How does a binder grip a helical surface where small, oily side chains lie among charged ones? On this target, a periplasmic heavy metal sensor from Sphingobacteriaceae, alanines, valines and a phenylalanine share the site with lysines and acidic residues. A nanobody has to cover the former without stranding the charges of the latter. Nothing here has been made or assayed, so all structures and binding effects are predictions.

Target sequence: MKKLLFTLFIACFTVVFANAQDAPKKKTSFGWDKASLTEIGCDAETIKKIAAVKKEATAKRQKIDEDASLDEKAKKAAIKVVVKERNDAMMAFLNDEQKKKVEEINVKLKEEAKAGGN

Starting nanobody: QVQLVESGGGLVQAGGSLRLSCTASGRAFSGSVMAWFRQAPGKERDRVSAIHLSLGLTWYHDSVKGRFTISRDNAKNTVYLQMNSLKPEDTAVYYCAAIGPVSGDYFPLNYYWGQGTQVTVSS

Modelled complex:
């Protein structure tokens, strides 16, 4: 009796929390995930190339994090370089129309974040 | 801090070929993207092709697919643009560009440009 009641109660609240969990949170920039890339008109080949760039950057960041010869300041600086290289490379695989859509989405998300953050 | 030197431009008849070279000096070549742009008189500068230097992934503008090939020689810090089946419409100044980190500056995209090389395709 109590186990069944707790299970139904948890499942009910979990569904409500999942639905409400995203309501106040706003993205501030383009996500570079498969859904976002598809939305701006990227084909499967381009999405695959961007995924490969992201994978390379993740491996580089992991090596930096694991490098015991680097202090925290040096790790932070090296990670900033890897992130910038990743972002520049991902933009380089977009055509001009797709780049424009990314810029428009970024402007829209920043405006929505400002309006929500009053 | 990145210096880009282009070569290989010139005059060629339609149907002919040219090979452009761009050598980078200064900053490390790895992890960067290099690209070729072109600008015809009275037109905006358009990206022709790009290559990811560490992964070898390439991008081509639709107008040059199947005719142009971008490649790299990492030992020489050089990228090439092999241009085949040239058309009068390919006439432009061709610019090499490097995309990559020079400082800790935040996005947006920073390009480092060469001086350009003239390509003229006669009928």
């Amino acid at each position: 009796m109590k186990k069944l009641l707790f299970t139904l109660f948890i499942a009910c609240f979990t569904v409500v929390f999942a639905n409400a969990q995203d309501a106040p949170k706003k993205k501030t920039s383009f996500g570079w995930d498969k859904a976002s890339l598809t939305e701006i008109g990227c084909d499967a080949e381009t999405i695959k190339k961007i995924a490969a760039v992201k994978k390379e950057a993740t491996a580089k960041r992991q090596k930096i994090d694991e490098d015991a010869s680097l202090d925290e300041k040096a790790k932070k600086a090296a990670i900033k370089v890897v992130v910038k290289e990743r972002n520049d490379a991902m933009m380089a695989f977009l055509n001009d129309e797709q780049k424009k859509k990314v810029e428009e989405i970024n402007v829209k998300l920043k405006e929505e974040a400002k309006a929500g953050g009053n | 801090q990145v210096q880009l030197v282009e070569s290989g431009g010139g005059l060629v008849q339609a149907g002919g070929s040219l090979r452009l070279s761009c050598t980078a000096s200064g900053r490390a070549f790895s992890g960067s993207v290099m690209a070729w742009f072109r600008q015809a008189p009275g037109k905006e500068r358009d990206r022709v092709s790009a290559i990811h230097l560490s992964l070898g992934l390439t991008w081509y503008h639709d107008s040059v697919k199947g005719r142009f090939t971008i490649s790299r020689d990492n030992a020489k810090n050089t990228v090439y643009l092999q241009m085949n089946s040239l058309k009068p419409e390919d006439t432009a100044v061709y610019y090499c560009a490097a995309i990559g980190p020079v400082s800790g500056d935040y996005f947006p995209l920073n390009y480092y440009w060469g001086q350009g090389t003239q390509v003229t395709v006669s009928s």

Numbering runs sequentially along each chain rather than following an antibody scheme, and every substitution is in the nanobody. Each variant is built on the best design so far and compared with it, beginning with the starting sequence.

Q: What does L57R/W59L do in CDR2?

A: It is predicted to diminish binding sharply, leaving no reliable bound structure. Both original side chains rest on the target's F93, with L57 also reaching target K49 and W59 target N95. Adding a positive charge near that lysine while shrinking the tryptophan plausibly spoils the patch.

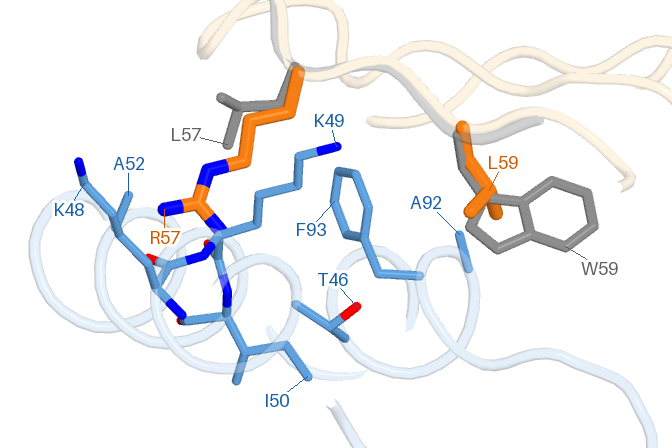
L57R/W59L is laid onto the earlier pose near target K49, A92 and F93, with old side chains gray, new ones orange and target residues blue. Dashes in these pictures mark polar contacts in a single prediction; only those that persist from model to model count as bonds in the text.

Q: How does L57Y/P101D/L109N fare?

A: The variant is predicted to impair binding. Y57 keeps the leucine's contacts and adds target A52. In CDR3, however, P101 lay against target V81 and E85, whereas D101 puts a negative charge beside E85, and N109 loses the leucine's contact with target D88. These CDR3 changes may explain the decline.

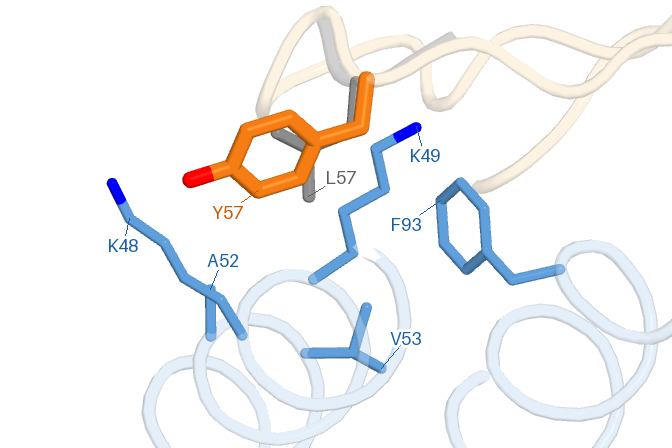
L57Y is shown with target K49, A52, V53 and F93.

Q: What happens with L55F/G100D/F107L?

A: Together they are predicted to impair binding severely, and the complex cannot be modelled with confidence. L55 in CDR2 sits against target A52, V53 and E56, where a ring may fit poorly. G100 only grazed target K84 and D88, and F107 only D88.

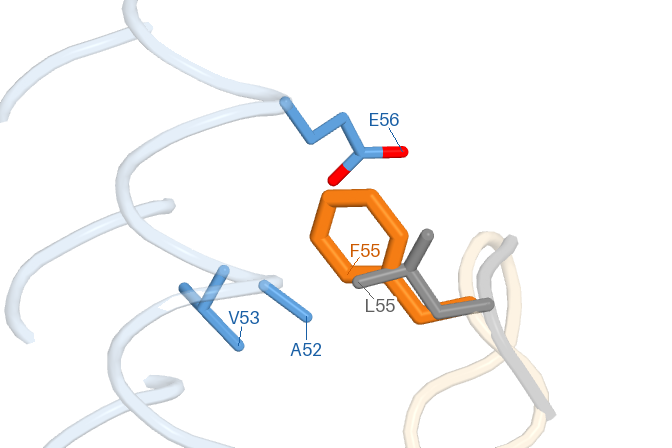
L55F is laid onto the earlier pose beside target A52, V53 and E56.

Q: And G31N/L55K/G104P?

A: This set is predicted to diminish binding greatly, with no dependable pose. Lysine might pair with target E56, but it gives up the branched hydrocarbon covering target A52 and V53. Neither glycine had a lasting contact, though replacing them could restrict CDR1 and CDR3.

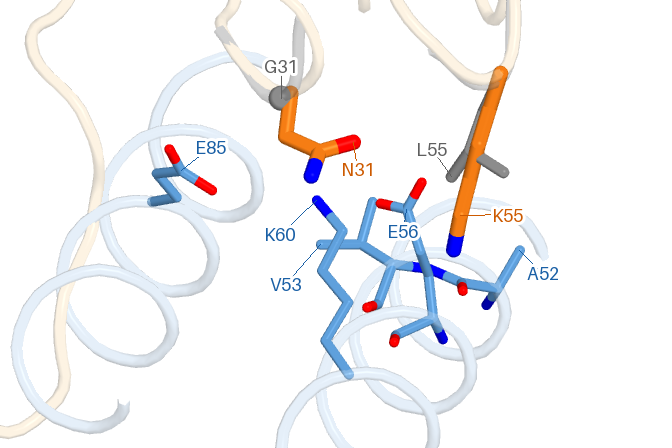
G31N/L55K is laid onto the earlier pose near target A52, V53, E56 and E85.

Q: What follows from S54Y/L57D/S103N?

A: These substitutions are predicted to impair binding heavily, and the pose becomes uncertain. The small S54 hydrogen-bonded to target E56, an arrangement tyrosine may be too long to copy. Aspartate at 57 is also a poor chemical match for target F93. S103 had no stable partner.

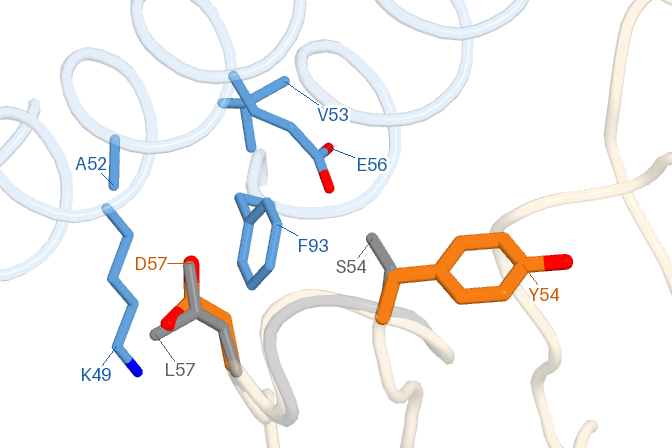
S54Y/L57D is laid onto the earlier pose near target K49, E56 and F93.

Q: What about L55R/W59S/L109H?

A: The combination is predicted to diminish binding steeply, yielding no trustworthy complex. Polar side chains replace the hydrophobic ones that met target A52 and V53 (L55), F93 (W59) and D88 (L109). Lost packing is a likely cause, though no single position can be blamed.

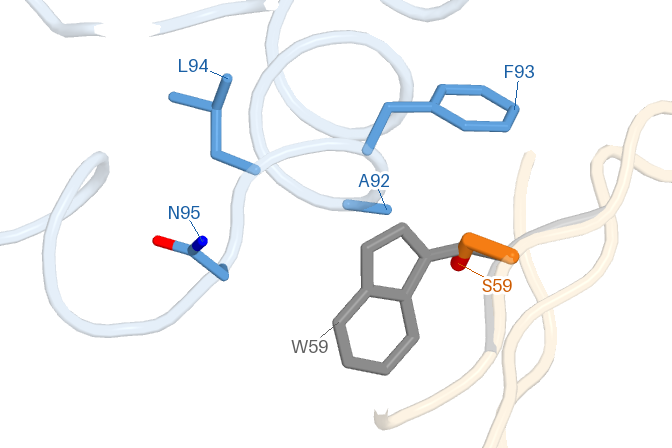
W59S is laid onto the earlier pose beside target F93 and N95.

Q: How does H52R/F107G turn out?

A: The pair is predicted to impair binding markedly, with no convincing placement. H52 in CDR2 leaned on target F93, where a long, charged arginine may be hard to accommodate. F107 hardly met the target, but glycine could loosen CDR3.

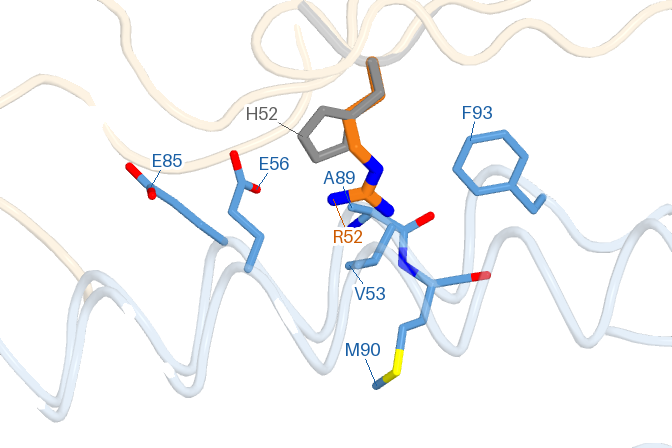
H52R is laid onto the earlier pose near target V53, A89 and F93.

Q: What is the effect of G31E/I99Y/L109V?

A: It is predicted to diminish binding greatly, and no clear pose emerges. I99 and L109 both lay against target D88, so enlarging one and shortening the other may upset the fit of CDR3. Position 31 had no firm contact to lose.

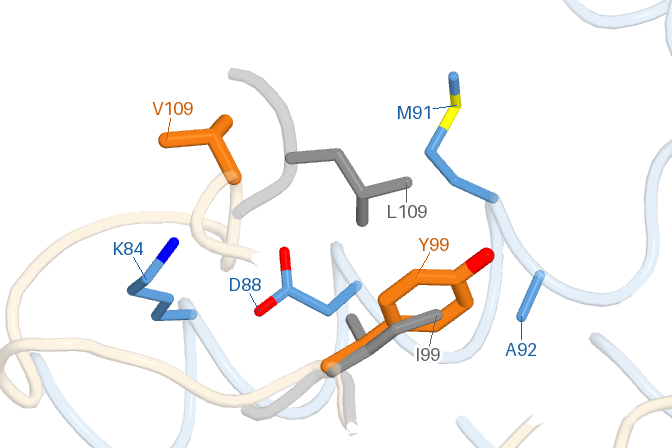
I99Y/L109V is laid onto the earlier pose near target D88, M91 and A92.

Q: What comes of S30G/H52T/P101V?

A: This variant is predicted to impair binding severely, leaving its placement unresolved. Threonine removes the ring that met target F93, and valine replaces the proline against target V81 and E85. S30 only brushed E85. The separate effects cannot be told apart.

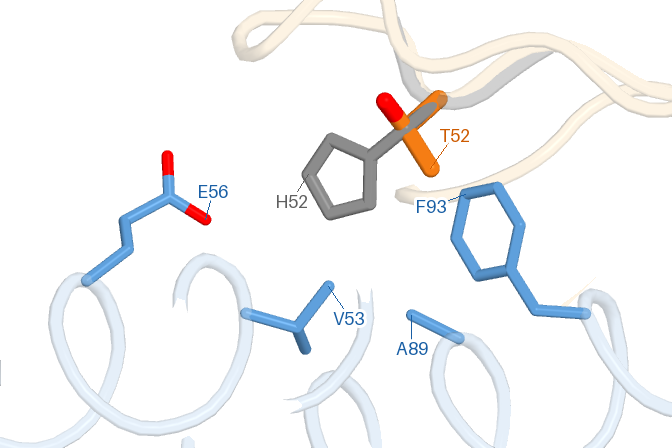
H52T is laid onto the earlier pose near target A89 and F93.

Q: What does L55I/F107A change?

A: It is predicted to diminish binding. Isoleucine still meets target A52, V53 and E56, while alanine loses the phenylalanine's faint contact with target D88. So small a change in contacts does not readily explain the result.

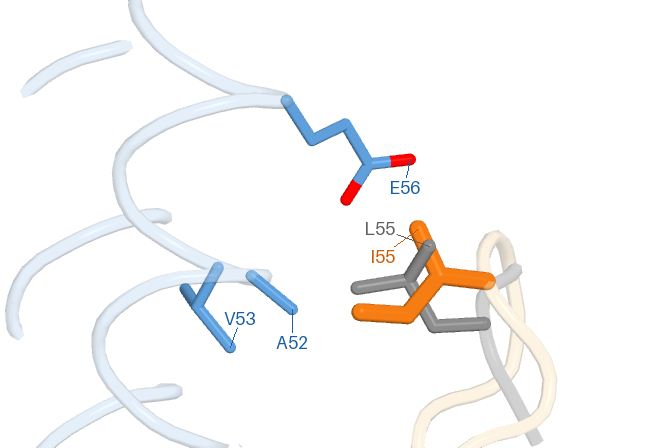
L55I is shown with target A52, V53 and E56.

Q: How does G100D/P101V fare?

A: The pair is predicted to boost binding, and it is carried forward as the best design so far. D100, like the glycine, only skims target K84 and D88. V101 keeps the proline's contact with target E85 but not V81.

Those contacts do not explain the gain. A shift in CDR3 is possible, since in this design Y106, F107 and L109 all lie against target M91. Each substitution appeared earlier in a poorer variant, so its companions evidently matter.

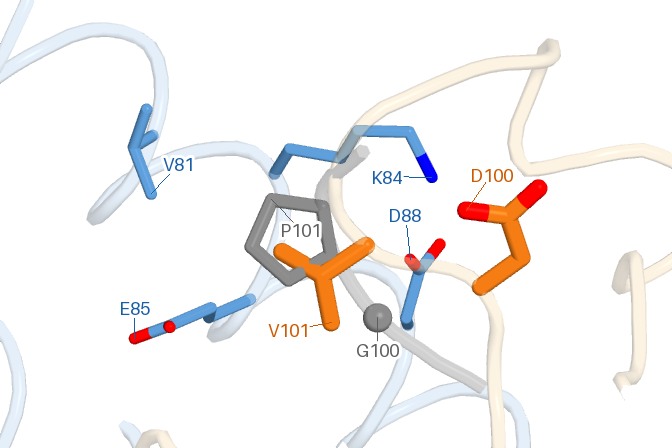
G100D/P101V is shown with target V81, K84, E85 and D88.

Q: What happens with I99T/V101Y/G104A?

A: The trio is predicted to impair binding sharply, with no credible bound arrangement. Threonine offers less hydrocarbon than I99 presented to target D88, and tyrosine is much bulkier than the valine against target E85. G104 just grazed target K84. A poorer fit along this helix is plausible.

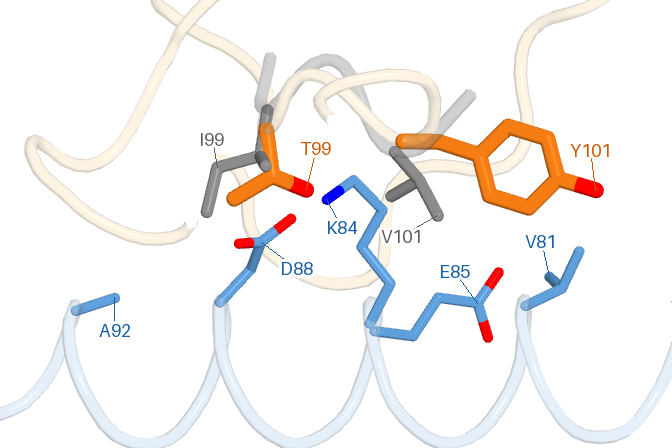
I99T/V101Y is shown near target V81, E85 and D88.

Q: And G31L/L109E?

A: These are predicted to diminish binding. L109 touched target D88, M91 and A92, but glutamate holds none of them, perhaps repelled by D88. Position 31 still has no steady partner. Elsewhere, the nanobody's S32 gains target E85 and its H52 trades target F93 for A89.

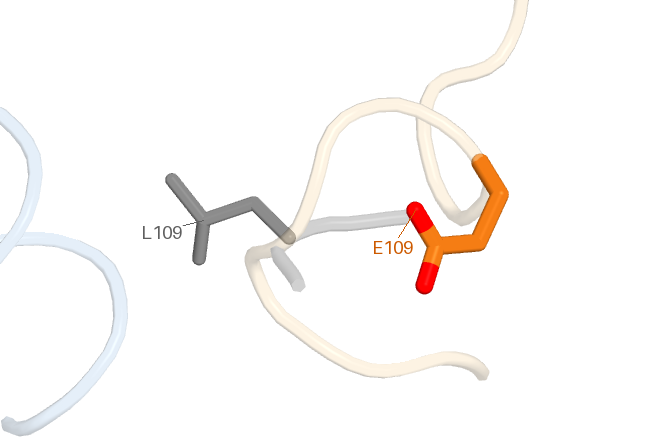
L109E is shown with the old binder laid onto the new pose and no target residue close enough to draw.

Q: What does L55V/Y106H do?

A: It is predicted to impair binding greatly. The shorter valine retains target A52 and V53 but loses E56, and position 106 moves from target N87 and M91 to K84. The nanobody's V33 gains target F93 and its H52 gains V53, but its T58 backbone loses a hydrogen bond to target K49 and its W59 leaves N95. This suggests that CDR2 sits differently.

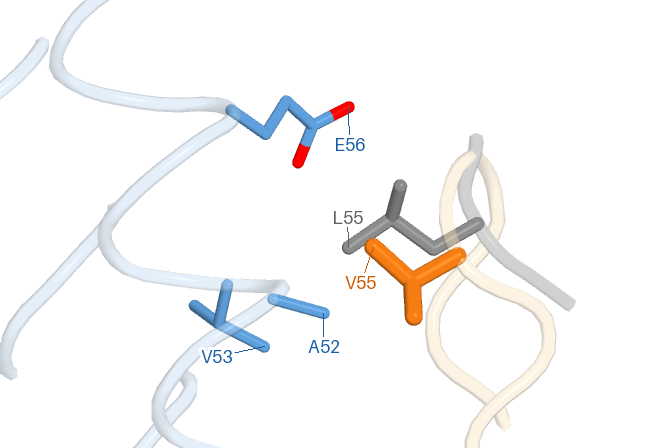
L55V is shown with target A52, V53 and E56.

Q: What about W59F/Y106K/L109Y?

A: The variant is predicted to diminish binding substantially, and its pose is unreliable. Phenylalanine is aromatic but may not span target F93 and N95 as tryptophan did. The other substitutions alter side chains that lay against target M91, so the cause remains open.

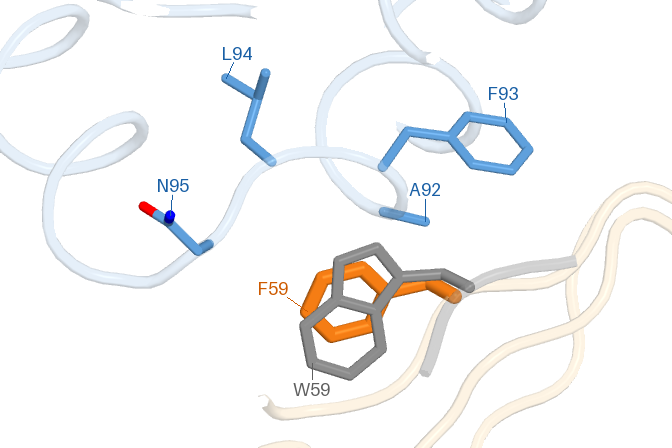
W59F is shown with target A92, F93, L94 and N95.

Q: How does S30A/S54W turn out?

A: This pair is predicted to impair binding severely. A30 brushes target E85 just as serine did, whereas W54 loses the hydrogen bond to target E56 and finds no replacement. That points to position 54, consistent with the earlier tyrosine variant.

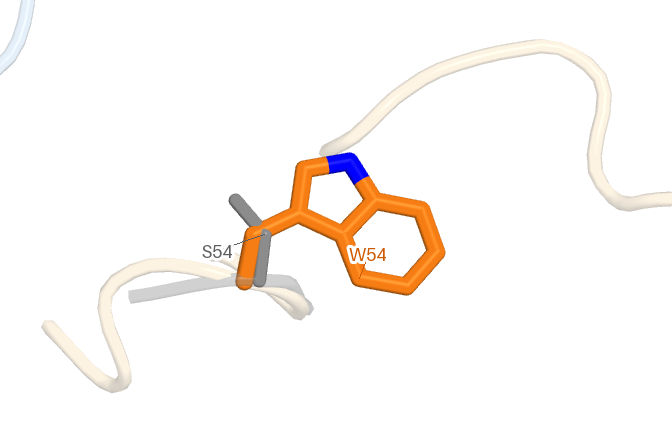
S54W is shown with the old binder laid onto the new pose and no target residue close enough to draw.

Q: What follows from S30K/S54N/W59L?

A: Together they are predicted to diminish binding. Asparagine preserves the hydrogen bond to target E56, but L59 keeps only target F93 and loses N95. K30 gives up a slight contact with target E85, and the framework's R47 no longer rests against target A92. Leucine may simply cover too little.

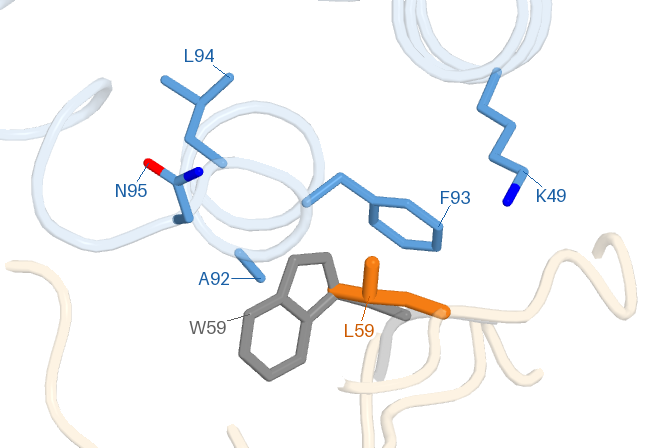
W59L is shown with target A92, F93 and N95.

Q: What is the effect of V102L/Y106P/F107P?

A: The set is predicted to improve binding and becomes the best design so far. The longer L102 reaches target V81, adding a hydrophobic contact that valine lacked. The prolines abandon the aromatic residues' contacts with target N87 and M91, but may stiffen CDR3 helpfully. The nanobody's S32 gains target E85, while its H52 leaves F93 and its L109 leaves D88. No substitution can take sole credit.

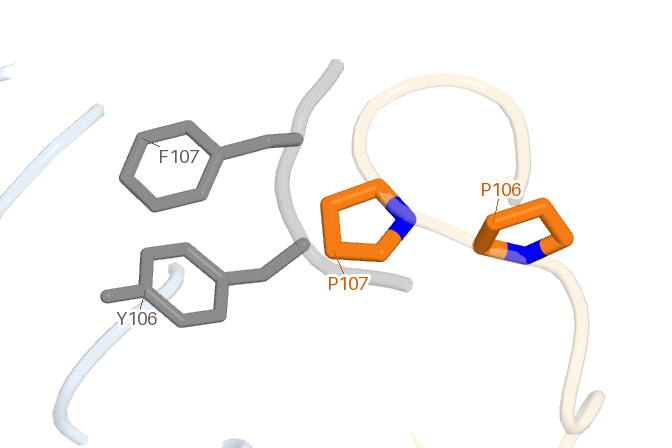
Y106P/F107P is shown with the old binder laid onto the new pose and no target residue close enough to draw.

The best design overall carries G100D/P101V/V102L/Y106P/F107P, all in CDR3. It is predicted to bind far better than the starting nanobody, with a confidently modelled interface.

Final nanobody: QVQLVESGGGLVQAGGSLRLSCTASGRAFSGSVMAWFRQAPGKERDRVSAIHLSLGLTWYHDSVKGRFTISRDNAKNTVYLQMNSLKPEDTAVYYCAAIDVLSGDPPPLNYYWGQGTQVTVSS

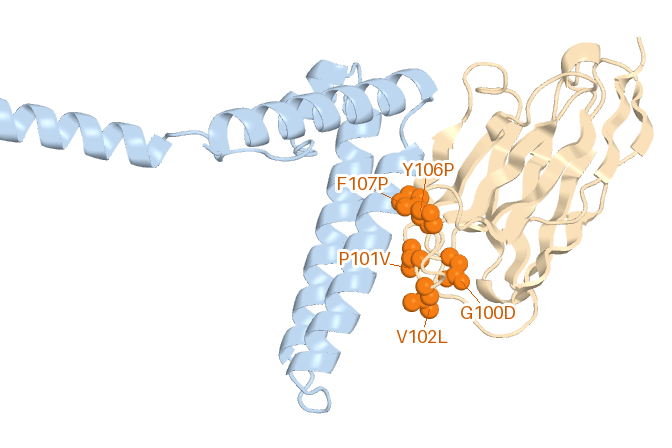
The final complex shows the target in pale blue, the binder in pale orange and side chains that differ from the start as orange spheres.

So what does this target want from a binder? The predictions favor a hydrophobic CDR2 face, with L55 against target A52, V53 and E56, L57 against K49 and F93, and the broad W59 across F93 and N95. They also favor a small polar residue at 54 to hydrogen-bond with target E56. The nanobody's T58 backbone bonds to target K49, its V33 covers A89 and A92, and its R47 bonds to the backbone of A92 and L94.

In CDR3, the predictions favor aliphatic side chains along the helix: I99 at target D88, V101 at E85 and L102 at V81, in a loop that also carries D100, P106 and P107. They disfavor charges at 55 or 57, large rings at 54, smaller residues at 59 and acids at 101 or 109, though each was tried only alongside other substitutions.